# Reading the interface between a minibinder and an Acetobacter oxidoreductase

The target, an SDR family oxidoreductase from Acetobacter: MRLALLDQDGDALGALASALPVDVLTVVGDVTDNTVLLRLRDETLTRFGDVGLLVNNVGVLSKAGPWASPDEWDRTLNVNFRAVLSTQHLFAPYMIAANRPSAVVNLGSKEGITTPPGHAAYSVAKAAVKVLTEQLAHQLLVSTGGTVSAHLLVPGLYMDPHEFPRQGRAS

The starting binder, 67 residues long: MSEEYTPVAQLQAVEGKSLLDILFEILKGVLEIIKAIQSSPRSRRFQDLYRQLKELVEEVEEARRRQ

Structure prediction before any mutation:
Amino acid sequence: MRLALLDQDGDALGALASALPVDVLTVVGDVTDNTVLLRLRDETLTRFGDVGLLVNNVGVLSKAGPWASPDEWDRTLNVNFRAVLSTQHLFAPYMIAANRPSAVVNLGSKEGITTPPGHAAYSVAKAAVKVLTEQLAHQLLVSTGGTVSAHLLVPGLYMDPHEFPRQGRAS
Amino acid sequence: MSEEYTPVAQLQAVEGKSLLDILFEILKGVLEIIKAIQSSPRSRRFQDLYRQLKELVEEVEEARRRQ
């Protein structure tokens, strides 16, 4: 078993890698930095030759409202949405080319589905991740016949894959 | 050609949680998704990914108990 992990805290990441009895590749950096994402991809492929499971566990709560500053909106969208899009863009072609049973799992949120007042930018970002994941799942089905799949992980709201992705709710 | 799977994950450090706890929670959630996929008659091809991921979750759980 092998792992490739990205986090901003290099000491914590090193401690985690040392605690595990598996081969762990670590990359220290910011998920919004495309250079960091390129390094994660390239080092993973060089060392292990495979990306069989891509987990985009990105989520930072933001209280930016509908008329919060453009900078606050940009920060919220860049972390919660753009980072997912960029990672998927860099990794998906290699997963498709490998043509083995594999998955992309994107972190969603109930707030991207129920859209509660007070978290407008966060809700928009997480709704965008849901839509992106649905679009990716469709394209992966067309391109790979379902060998590569995409899924949304919503904390505290796990759904049966036969119901996901579903077209039955405004979510 | 490697038959071994390589999970790639961003952990997104959170104050008050160790990265080991975050990794365990993520992989456990992903395992339930893959379990549901591979149990479908049309998706039995995911059985090897499921088996390897289950072993990884067990290793992470064991490491978590040692801390």

The binder's short strand hydrogen-bonds between two target strands, around target A4 and V55. Its first helix lies over target L16, V55 and H151, and its second runs from target P101 toward L20.

All structures and binding verdicts here are computed, and none has been tested experimentally. Each design adds swaps to the reference, the best binder so far. Residues belong to the binder unless marked as the target's.

## S2P/Y5R

In the opening loop, S2 hydrogen-bonds to target R2 and R100, while Y5 rests on target G52, R100 and P101. How would you characterise the impact of these swaps on the bound state?

Result: It is predicted to be stabilised, and this design becomes the reference. R5 gains a salt bridge to target D50 and backbone pairing with target R2, which probably outweigh repulsion from target R100. P2 touches target G49 and may share the credit.

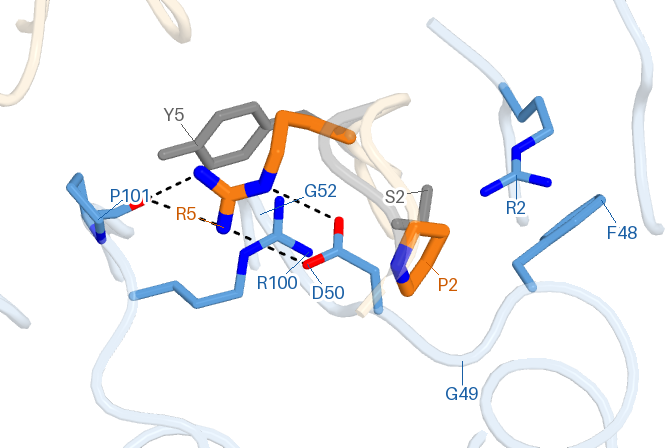
S2P/Y5R near target D50 and R100, with old side chains gray, new ones orange and target residues blue. In every panel, a dashed line is a polar contact in that particular model; only those that persist from model to model count as bonds in the text.

## P7A/A9V/D21Q

Strand residues P7 and A9 pair with the target backbone around A4, and P7 also touches target M1, L3 and L53. D21 has no lasting contact. Do these swaps damage the interface?

Result: No, predicted binding benefits, and all three carry into the new reference. A7 supplies the backbone NH that proline lacks and pairs with target R2. V9, a natural strand former, packs against target L5 and V55. Q21 makes no contact, so the strand swaps are the likelier cause.

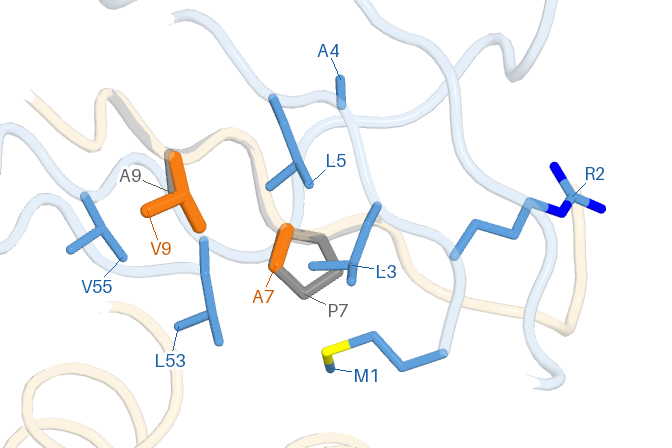
P7A/A9V beside target R2, A4, L5 and V55.

## Q12R/E32P/I37V

Q12 contacts target D7 and V60, I37 touches target H151, and E32 sits free. Would you call this variant a stronger or weaker binder?

Result: Neither; it is predicted to be comparable, so the reference stays. R12 keeps only target V60, V37 loosens its hold, and P32 meets target Y158. These contacts may be peripheral.

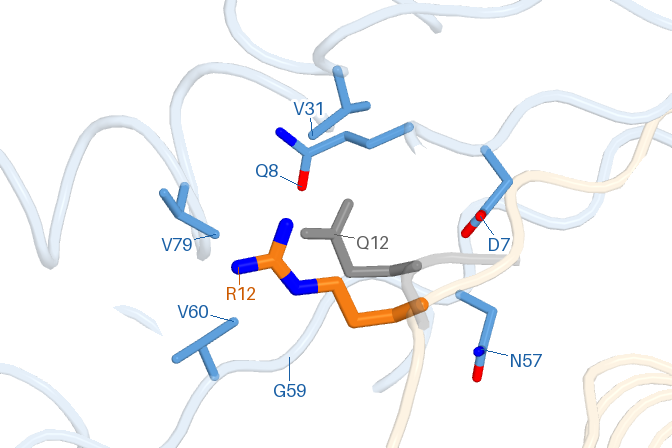
Q12R near target D7 and V60.

## Q10T/Q67E

Q10 packs on target L6, V31 and V58 and hydrogen-bonds to target N56 and T87. Q67 is clear of the target. Which binds more tightly, variant or reference?

Result: They look equivalent in the model. T10 loses the bonds to target N56 and T87 but keeps the strand pairing, which may matter more. E67 stays free.

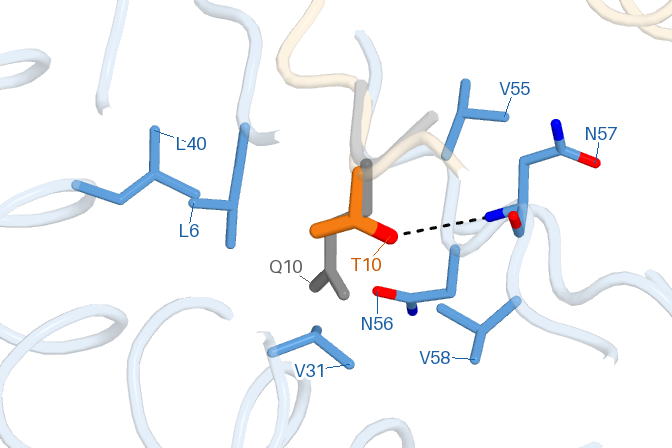
Q10T beside target L6, V31 and N56.

## Q12R/I26A

Q12, beside target D7 and V60, changes along with I26, which covers target V55, N57 and L153. Would the complex be more or less stable?

Result: About equally stable, by prediction. R12 forms a salt bridge with target D30, while A26 reaches only target N57. Gain and loss might cancel, or both might be minor.

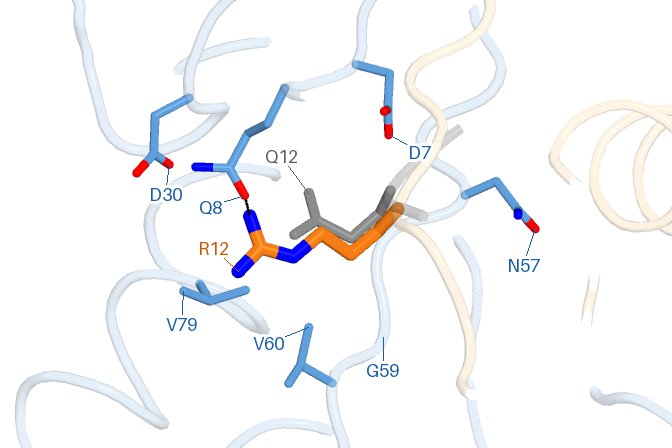
Q12R near target Q8 and D30.

## Q12R/I26A/L56V

The same pair is joined by a swap at L56, which lies on target M1, L3 and V22. What happens to the bound state?

Result: The modelled bound state is essentially unaltered. V56 keeps leucine's partners. A26 is tolerated even though R12 now lacks its salt bridge, suggesting that both effects were minor.

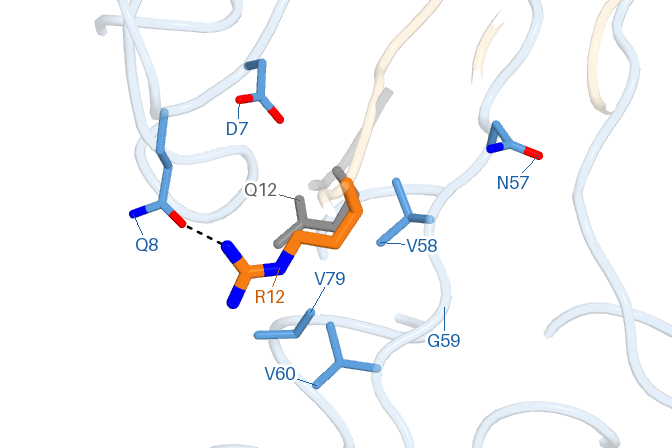
Q12R near target Q8 and V60, in the design with I26A/L56V.

## E32P/E59L

E32 has no steady partner, and E59 leans on target P21. Can you tell whether these swaps harm the interface?

Result: Predicted binding holds. P32 touches nothing this time, and L59 rests on the same proline, a contact that apparently needs no charge.

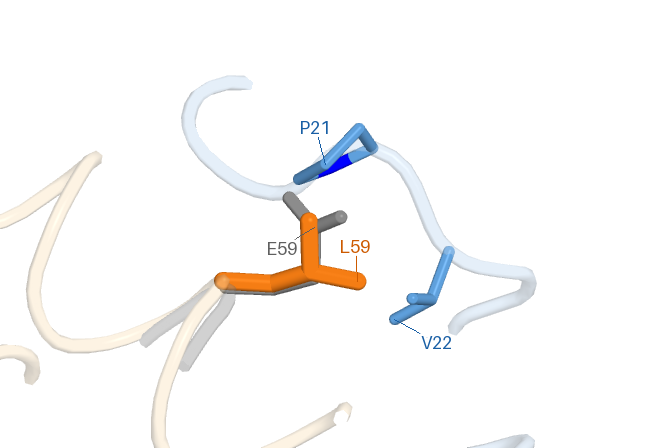
E59L beside target P21 and V22.

## P2I/I22K/Q52R

The backbone of P2 bonds to target R100, I22 grazes target N57, and Q52 touches target M1. Is this variant stronger or weaker?

Result: Neither, according to the prediction. I2 loses contact, while K22 and R52 behave like their predecessors. That proline is dispensable here hints that Y5R drove the earlier gain.

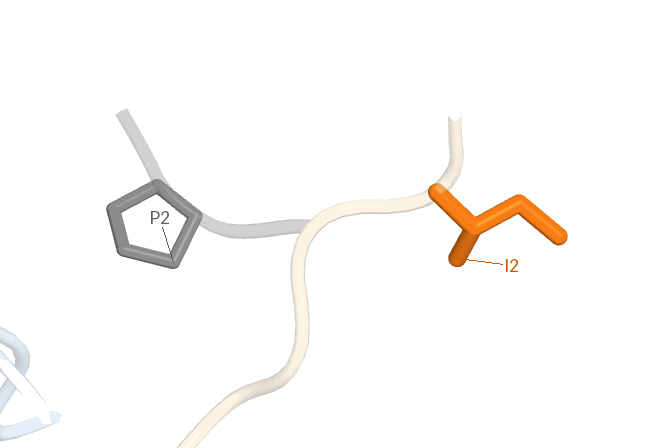
P2I, with the old binder overlaid on the new pose and no target residue near enough to draw.

## Q10T/Q12R

Both glutamines change together, Q10 beside target N56 and T87, and Q12 beside target D7 and V60. Does the variant or the reference bind more tightly?

Result: Their predicted binding is equivalent. T10 again preserves the strand pairing, and R12 touches just target V60. Neither glutamine seems essential.

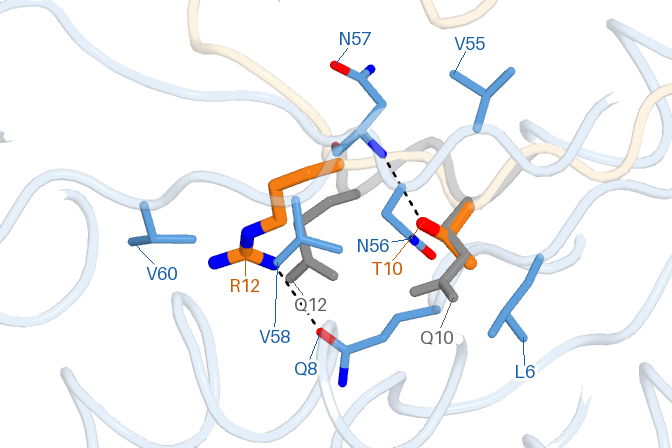
Q10T/Q12R near target L6, N56 and V60.

## Q12E/R45N

Q12 adjoins target D7 and V60. R45 packs on target P101 and hydrogen-bonds to target G145 and T147. Would these swaps make the complex more or less stable?

Result: Computed stability is about the same. E12 shifts to target V31, and N45 gives up arginine's hydrogen bonds. Water may readily replace such bonds at the rim.

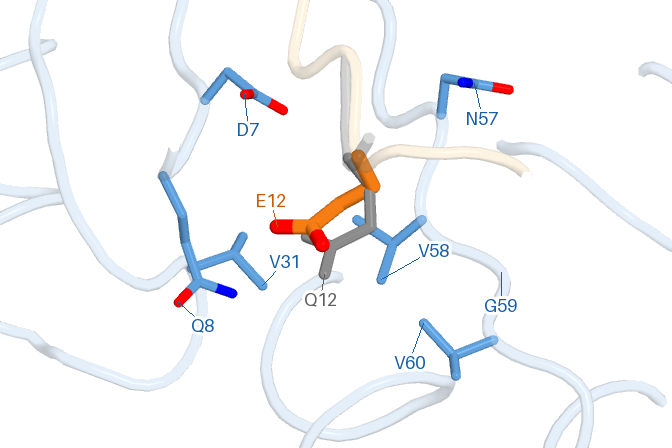
Q12E near target D7 and V31.

## Q12N/I26N/L49F

Q12 touches target D7 and V60, I26 covers target V55, N57 and L153, and L49 sits on target G52 and L53. How does the bound state respond?

Result: It is predicted to be unaltered. N12 bonds to target G59, N26 loses target L153, and F49 adds target M1. Position 49 seems to have room for a larger hydrophobe.

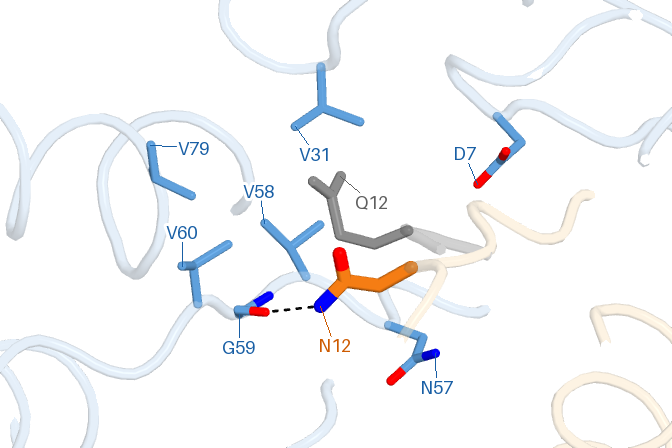
Q12N near target N57 and G59.

## V8A/L53I

V8 points into a pocket of target A4, L40, V51, L54 and F91. The binder's L53 meets target M1 and L53. Does the interface suffer?

Result: No, binding is expected to hold. A8 retains only target F91 from the pocket but stays backbone-paired, and I53 keeps leucine's partners. Filling the pocket appears optional.

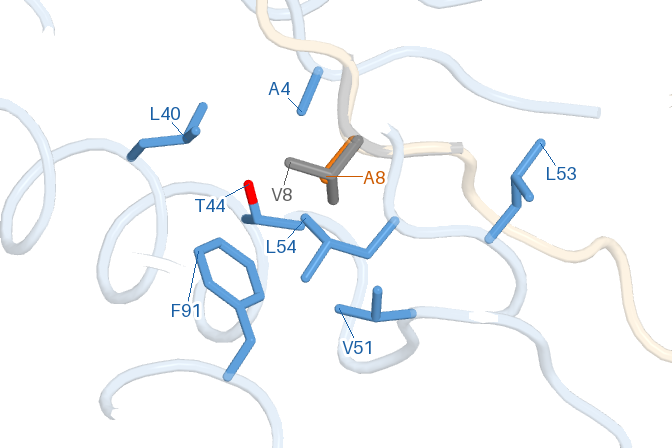
V8A facing target L40, L54 and F91.

## I26L/I37Y

I26 lies on target V55, N57 and L153, and I37 on target H151. Would you expect a stronger or weaker binder?

Result: The prediction is comparable to before. L26 loses target L153, while Y37 adds target S149 and a hydrogen bond to target G146. Extra contacts at this edge seem to buy little.

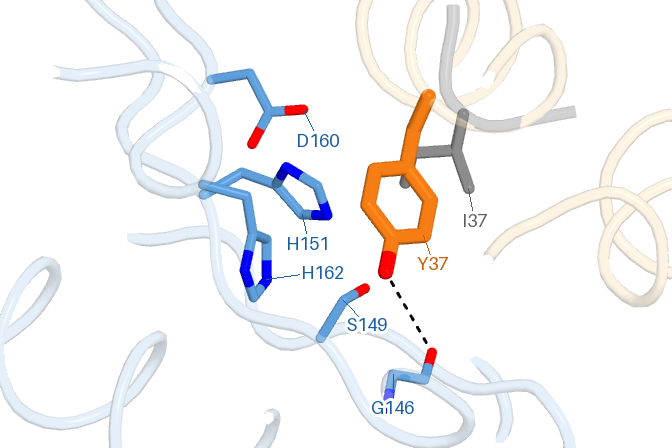
I37Y beside target G146, S149 and H151.

## F46M/L53W/L56I

In the second helix, F46 packs on target P101 and S102, L53 on target M1 and L53, and L56 on target M1, L3 and V22. Which binds more tightly, this variant or the reference?

Result: The reference, by a large predicted margin. M46 loses target S102, but W53 and I56 keep their partners, so the contacts hardly explain the drop. Tryptophan may crowd a spot that accepted isoleucine, or the ring at 46 may matter.

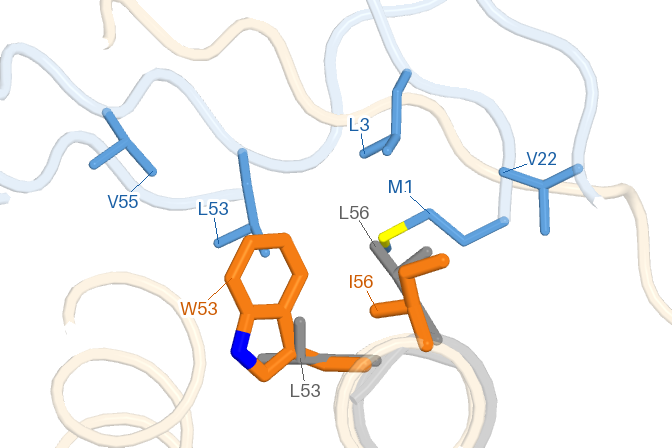
L53W/L56I beside target M1, L3, V22 and L53.

## V8Y/L49E

V8 occupies the pocket by target L40 and F91, and L49 covers target G52 and L53. Would the complex be more or less stable?

Result: Less stable in the model, so the swaps are dropped. Y8 trades target V51 and F91 for T87, and nearby Q10 loses a backbone bond. E49 leaves its patch for target P101. An oversized ring, a charge on a nonpolar surface, or both could be responsible.

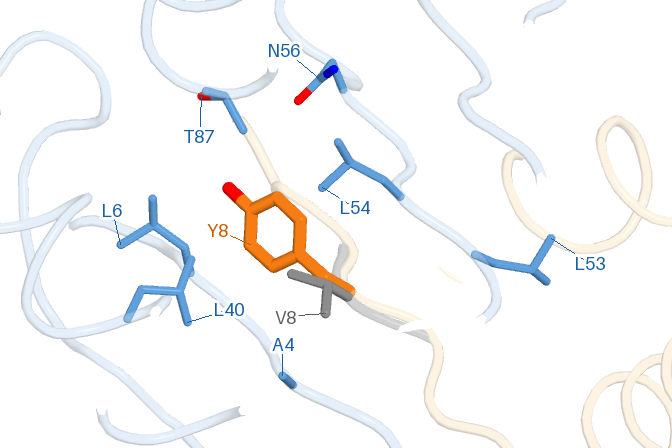
V8Y among target A4, L40, L54 and T87.

## R5F/Q12M/F46A

R5 forms a salt bridge with target D50, Q12 contacts target D7 and V60, and F46 rests on target P101 and S102. What is the impact on the bound state?

Result: It is predicted to be destabilised, and the reference stands. F5 loses the salt bridge, A46 scarcely reaches target P101, and M12 moves to target V31 and V58. Since position 12 has been permissive, R5F and F46A are the main suspects.

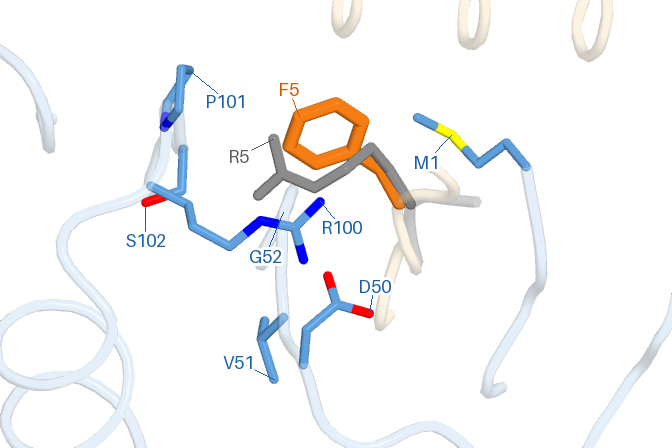
R5F near target D50, R100 and P101.

## E3D/T6V/A7V

E3 brushes target R100. T6 and A7 both pair with the target backbone, and T6 also hydrogen-bonds to target D50. Do these swaps damage the interface?

Result: No, predicted binding holds without improving. D3 stays marginal, V6 exchanges target D50 for packing on target L3 and V51, and V7 mirrors alanine. The preserved strand pairing probably explains the tolerance.

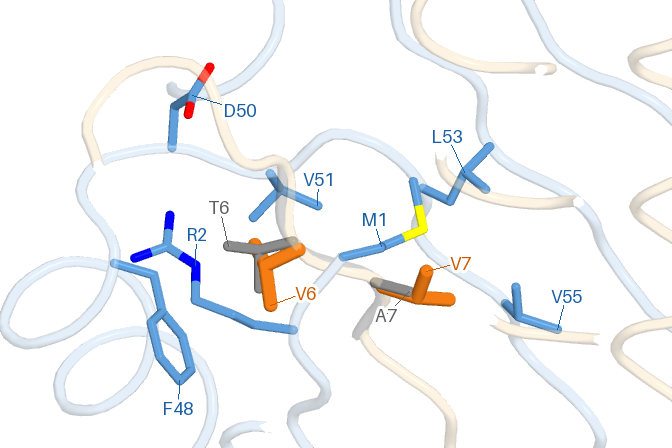
T6V/A7V beside target R2, F48, V51 and L53.

## What this target wants

The best design carries S2P/Y5R/P7A/A9V/D21Q and is predicted to bind far better than the start, with a confidently modelled interface.

Its sequence: MPEERTAVVQLQAVEGKSLLQILFEILKGVLEIIKAIQSSPRSRRFQDLYRQLKELVEEVEEARRRQ

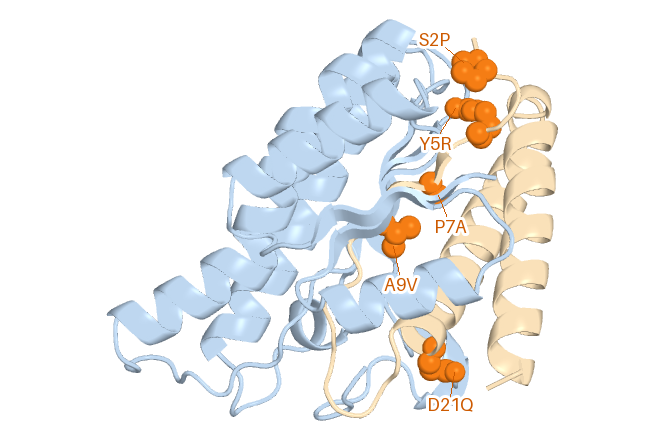
The final complex, target pale blue and binder pale orange, with side chains changed from the start as orange spheres.

The predictions favor a continuously paired strand from position 6 to 10, with alanine or valine rather than proline at 7, a small hydrophobe at 8 and valine at 9. Just before it, they favor arginine at 5, facing target D50.

On the second helix, they favor keeping phenylalanine at 46, a hydrophobe at 49 and medium aliphatic side chains at 53 and 56. First-helix residues L19, L23, V30 and I33 also pack on the target but were never varied. Positions 10, 12, 26, 37, 45 and 59 accept substitutions without predicted gain.

Bulky rings at 8 or 53, a negative charge at 49, and the loss of R5 or F46 are best avoided. Each appears only alongside other swaps in designs predicted to be weaker, so its individual cost remains uncertain.